Engineer: The target is the ribonuclease P protein component from Floricoccus: MKKSYRIKSSQDFQRILGKKDTFANRKFVIYKDEASEKHYRVGISVGKKIGNAVTRNRVKRLVRHSLMEFSPNIENFDFLVIVRVGVEDLDFTEIKKNLKHALKHAEIYRDGDLS

The starting design is a 94-residue minibinder: QKKKEEQAIAQFKLALEILSEYLDDDGDSDDDDDDDDIVLNAFIKFIIIKALSYPPKLKKLFKKFLNKLSPKQRKKVEKEAKKARKEYKKKLNQ

Predicted starting complex, target first:
Amino acid sequence: MKKSYRIKSSQDFQRILGKKDTFANRKFVIYKDEASEKHYRVGISVGKKIGNAVTRNRVKRLVRHSLMEFSPNIENFDFLVIVRVGVEDLDFTEIKKNLKHALKHAEIYRDGDLS
Amino acid sequence: QKKKEEQAIAQFKLALEILSEYLDDDGDSDDDDDDDDIVLNAFIKFIIIKALSYPPKLKKLFKKFLNKLSPKQRKKVEKEAKKARKEYKKKLNQ
């Protein structure tokens, strides 16, 4: 994922966290704000209770890969993907399903005409 | 009004839960993953600003959360909370 698509500054995190209501399901929490660029930007966070470094890196990798697959369907927003405890037990298909569900409800993911 | 307050409380409780998830393992967090430290500090600042800006119920929830932390965890949270309070005061003067 391109560095320009990543949210890294404390100011950006605080701005996004301070905006409208979030959406959460059991695996992910999404925070959203208006895009700061002409493309989406995303910050991913994985808590330490998820597991050791190997486990957390696996989760980050799978979330990034999911976002790359979803990229044609992601609206221009700045958003945060906060990973909840329990994601570490999911396979890639389940991660994609749960992340897509959260992004749809946050109005970040738009299906084309058909699935 | 009541739904907005309930939603704000739920979001605040969720933020506290996420913060707890980041504090649980102090030994691993030094310089290995800068993104996680940025998010942790942002959650602390968000929590403080909300508690200062919203009804007393949020302050009570935050104090209750602090009382559950180990001394080491509490020190880390209070360090960032001091910064957030200073930033909040500066914002009010703009």
């Amino acid at each position: 994922m391109k560095k320009s698509y990543r949210i890294k500054s404390s100011q950006d995190f605080q701005r996004i966290l301070g905006k409208k209501d979030t959406f959460a399901n059991r695996k992910f929490v999404i925070y959203k704000d208006e895009a700061s660029e002409k493309h989406y930007r995303v910050g991913i966070s994985v808590g330490k209770k998820i597991g050791n470094a190997v486990t957390r890196n696996r989760v980050k990798r799978l979330v990034r890969h999911s976002l790359m697959e979803f990229s044609p369907n992601i609206e221009n927003f700045d958003f945060l993907v906060i990973v909840r405890v329990g994601v570490e037990d999911l396979d890639f298909t389940e991660i994609k399903k749960n992340l897509k569900h959260a992004l749809k409800h946050a109005e970040i993911y738009r299906d084309g005409d058909l699935s | 009004q009541k739904k907005k307050e309930e939603q704000a409380i739920a979001q605040f409780k969720l933020a506290l839960e996420i913060l707890s998830e980041y504090l649980d393992d102090d030994g691993d967090s030094d310089d290995d993953d800068d993104d996680d430290d940025i998010v942790l500090n942002a959650f602390i600042k968000f929590i403080i600003i909300k508690a200062l800006s919203y009804p007393p119920k949020l302050k009570k929830l935050f104090k209750k959360f602090l009382n559950k932390l180990s001394p080491k965890q509490r020190k880390k949270v209070e360090k960032e909370a001091k910064k957030a309070r200073k930033e909040y005061k500066k914002k009010l003067n703009q």

How does it sit?

Analyst: All structures and effects on binding here are computed predictions, not measurements. The binder's first helix rests L14 and I18 on target V29 and pairs E17 with target R84. Its second helix covers target F13 and L17 with hydrophobic side chains. Between them, an acidic stretch meets basic target residues, including K60.

Engineer: With that as our reference, what does G27E+D28N do?

Analyst: Predicted affinity is about the same, so the reference stands. Neither loop position holds the target before or after, although binder D31 gains a salt bridge to target R56.

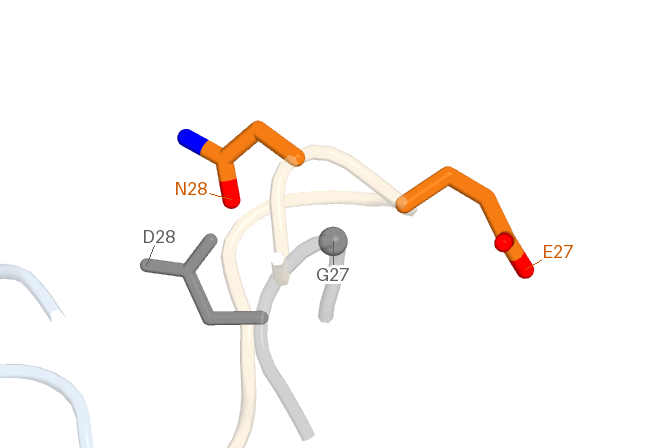
G27E+D28N, with old side chains gray and new ones orange; target residues, blue in close-ups, are too distant to appear. Here and below, any dashes link polar atoms that lie close in one sampled model; the text goes by what most predictions agree on, which may be fewer bonds.

Engineer: And D24T+D32M?

Analyst: Computed binding goes up, making this the reference. Neither aspartate has a lasting contact, whereas T24 and M32 both lie against target K48. Their nonpolar groups may suit the lysine's hydrocarbon stem, but neither substitution can be credited alone.

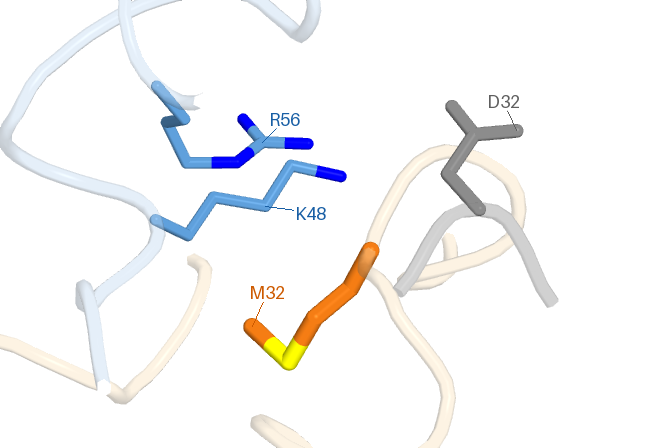
D32M beside target K48 and R56.

Engineer: What about E21D+Y22R?

Analyst: It scores level with the reference and is not kept. D21 hydrogen-bonds through its backbone to target K48 and K49 but lacks the glutamate's salt bridge to target R84. R22, like the tyrosine, bonds to target S45. Binder S20 gains a bond to target K49 while binder D36 loses its polar contacts, so gains and losses may cancel.

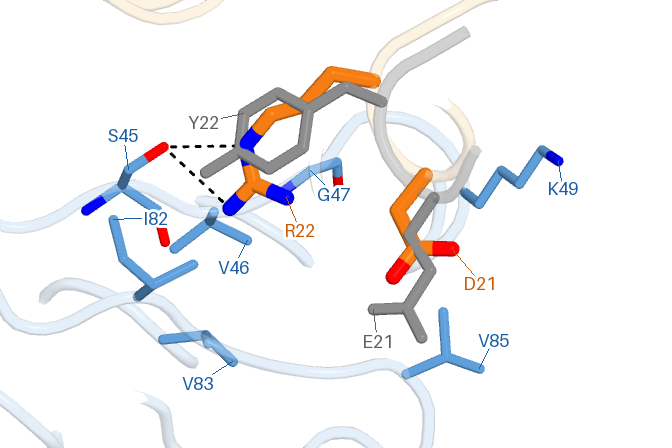
E21D+Y22R with target residues including S45, G47, K49 and V85.

Engineer: How does L14Y+D36E fare?

Analyst: Predicted affinity is far lower, and the pair is dropped. Y14 touches target A24 and V29, as leucine does. D36 hydrogen-bonds to target S45 and the V46 backbone and pairs with target K60; the longer glutamate bonds to target K48 and R56 instead. Binder I18 also leaves target V29. Either the rerouted acid or the bulkier ring could be responsible.

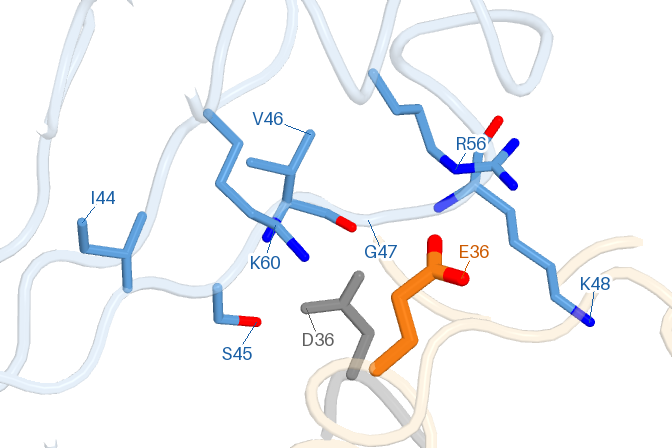
D36E among target S45, V46, K48, R56 and K60.

Engineer: What happens with L23D+D28P?

Analyst: Computed binding goes down, so the reference stays. Position 23 only grazes target K49 either way. P28 loses the aspartate's backbone hydrogen bond to target K48, perhaps because proline restricts the loop, though its effect is not isolated.

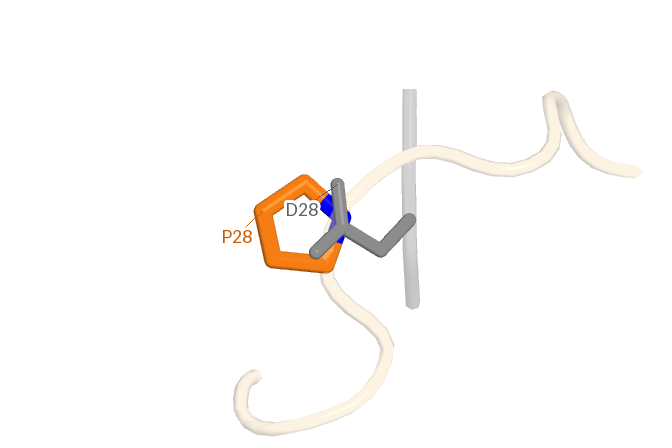
D28P, with no target residue near enough to draw.

Engineer: And L14K alone?

Analyst: It scores far below the reference and is discarded. Lysine retains the contact with target A24 but loses target V29 and brings positive charge near target R84. Repulsion plausibly unsettles the helix, since binder E21 also loses hydrogen bonds to target K49 and V85.

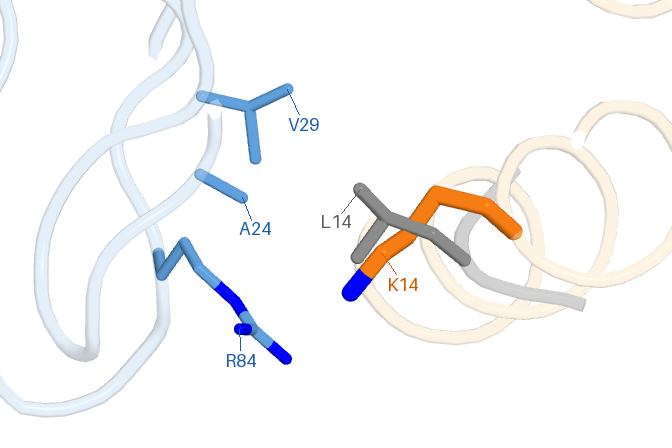
L14K with target A24, V29 and R84.

Engineer: What does V39F do?

Analyst: It is predicted to be helpful and joins the reference. Valine touches target F13 and S45; phenylalanine keeps both and extends to target L17 and I82. The ring probably fills hydrophobic space that valine leaves open.

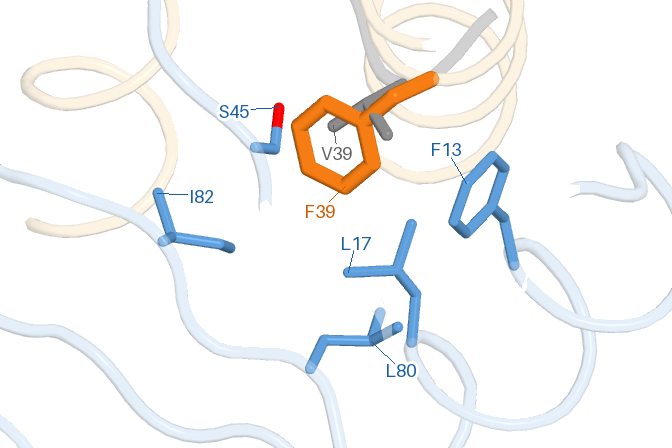
V39F amid target F13, L17, S45, L80 and I82.

Engineer: How about S29D?

Analyst: Predicted affinity hardly moves, and serine stays. Either residue merely brushes target K48, so the added charge finds no firm partner.

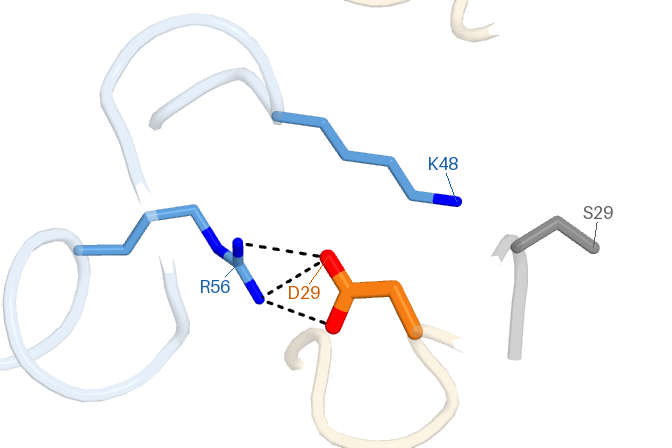
S29D near target K48 and R56.

Engineer: And the round with I49T+L61I?

Analyst: The pair is predicted to be harmless but is not adopted. Neither position engages the target with its old or new side chain.

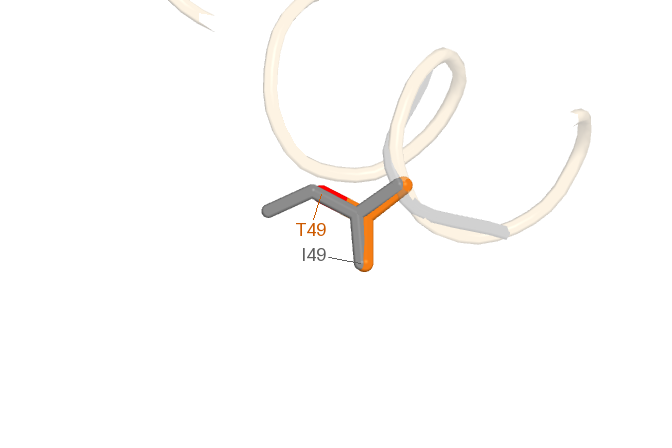
I49T, with no target residue in drawing range.

Engineer: What comes of E17P+D33E?

Analyst: Predicted affinity is lower, so neither is retained. The salt bridges from binder E17 to target R84 and binder D33 to target K60 both vanish. Proline may also distort the first helix, where E21 loses its backbone bond to target K49.

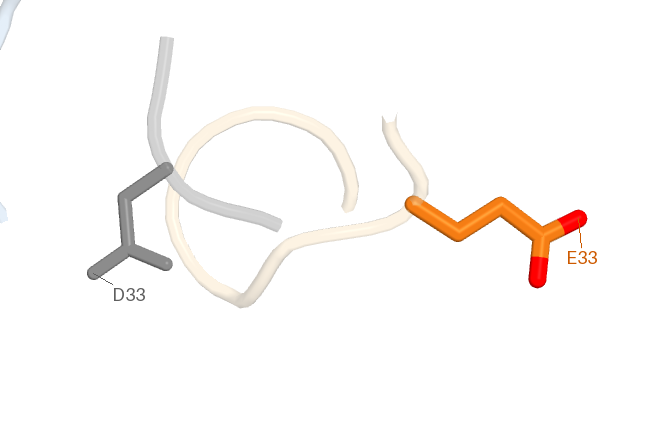
D33E, without any target residue close enough to show.

Engineer: How does E21L+K50D compare?

Analyst: It scores above the reference and replaces it. L21 gives up the salt bridge to target R84, but leans on target K49 and bonds backbone to backbone with target K48 as well as K49. K50 has no stable partner, whereas D50 pairs with target K20. The charge reversal seems suited to this basic surface, but either substitution could supply the gain.

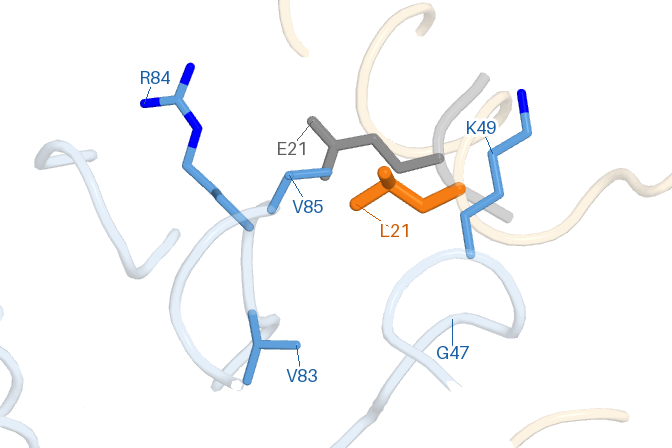
E21L with target G47, K49, V83, R84 and V85.

Engineer: What about S29D+I38T?

Analyst: Computed binding holds steady, as does the reference. T38 sits against target S10 and F13, just like isoleucine. D29 gains a backbone bond to target K48, while binder D30 lets go of target A53.

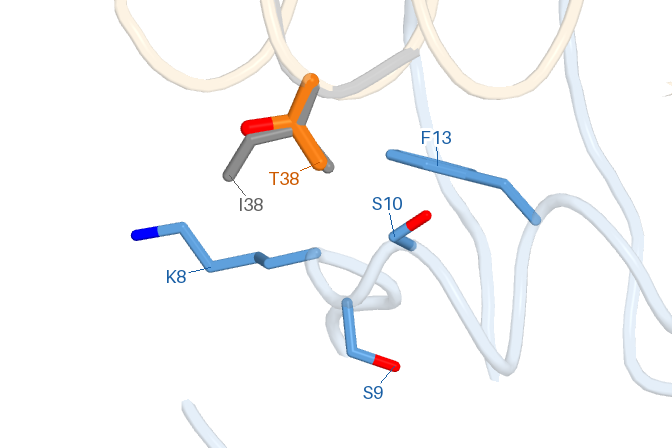
I38T beside target K8, S9, S10 and F13.

Engineer: And D35Y+D36T?

Analyst: That is predicted to be very harmful and is set aside. Y35 keeps the contact with target K8 and adds target F13. T36 simply rests on target K48, without the aspartate's bonds to target S45, V46 and K60. Binder D30 also loses target A53 and R56. The missing polar network is a likely cause, though both acids go at once.

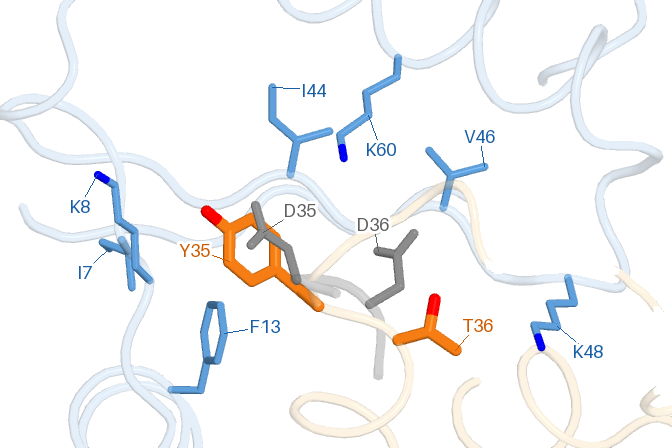
D35Y+D36T with target residues including K8, F13, V46, K48 and K60.

Engineer: What does S20G+F46Y give?

Analyst: Predicted affinity is much the same, with no change of reference. Position 20 skims target K49 either way. Y46 preserves the ring's contacts with target L17, K20 and Y31, though not G18, so the hydroxyl appears tolerated.

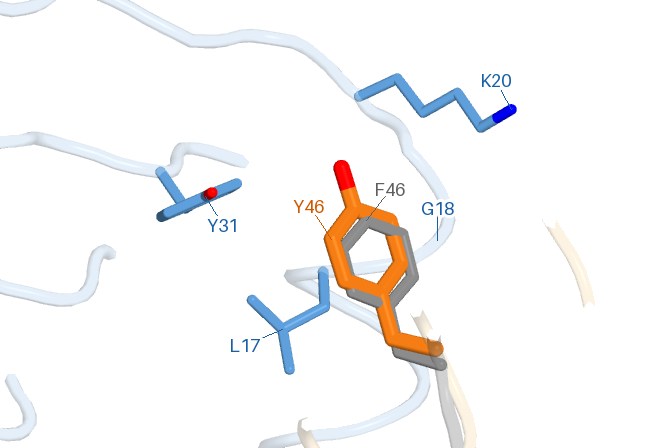
F46Y with target L17, G18, K20 and Y31.

Engineer: How about D36V+F39Y?

Analyst: It scores below the reference and is not carried forward. V36 touches target K48, but its side chain cannot make the aspartate's polar bonds. Y39 gains a hydrogen bond to the target I44 backbone while losing target L17 and I82. Either loss could explain the decline.

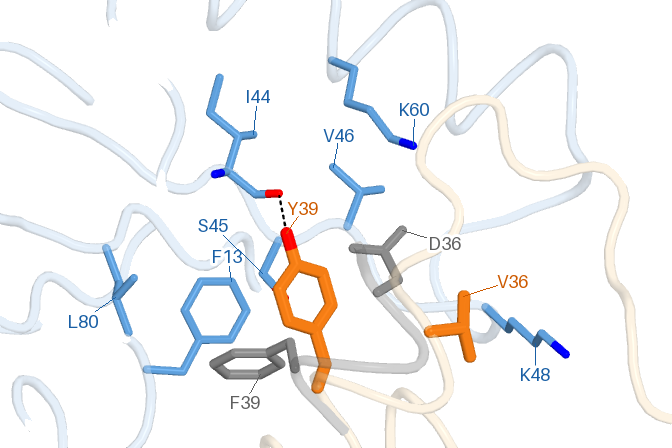
D36V+F39Y with target residues including F13, I44, S45, K48 and K60.

Engineer: And F46Y+K63E?

Analyst: Computed binding is essentially unchanged, so the reference remains. The tyrosine again lies on target L17, K20 and Y31, and position 63, in the binder's third helix, makes no lasting contact with either charge.

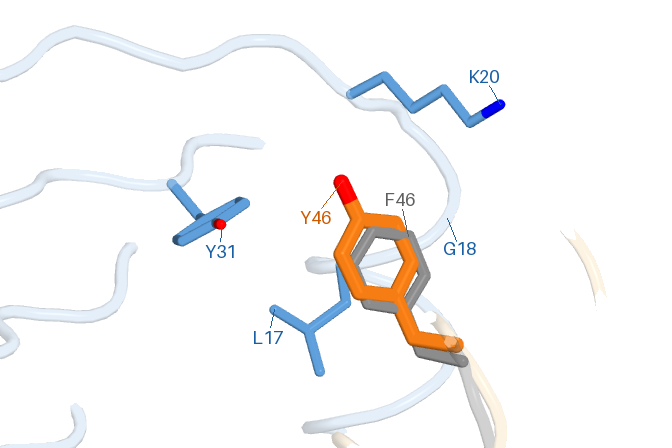
F46Y alongside target L17, G18, K20 and Y31.

Engineer: Which design is best overall?

Analyst: The one carrying E21L+D24T+D32M+V39F+K50D. Its predicted affinity is far higher than the starting design's, and its interface is modelled with confidence. Its sequence is: QKKKEEQAIAQFKLALEILSLYLTDDGDSDDMDDDDDIFLNAFIKFIIIDALSYPPKLKKLFKKFLNKLSPKQRKKVEKEAKKARKEYKKKLNQ

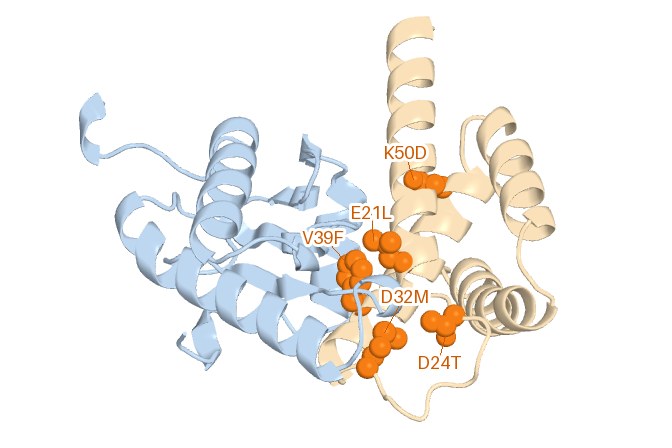
The final complex, with the target pale blue, the binder pale orange and side chains that differ from the start as orange spheres.

Engineer: What does this target want from a binder?

Analyst: The predictions favor hydrophobic contacts bordered by acids. Binder F39, F43 and F46 cover the patch around target F13, L17 and Y31, and phenylalanine at 39 is the only gain traced to a single substitution. Position 46 accepts tyrosine, and 38 accepts threonine. Binder L14 and I18 provide nonpolar cover for target V29. Around target K48 and K49, uncharged binder L21, T24 and M32 are favored, although each arrives as part of a pair.

Binder acids E17, D30 and D50 meet target R84, R56 and K20 respectively, while binder D33 and D36 share target K60. Aspartate looks best at 36: every round replacing it lowers predicted affinity, though always alongside another substitution, and E21D+Y22R loses its bonds without a net cost. The predictions argue against lysine at binder position 14, near target R84, and more tentatively against proline at binder positions 17 and 28.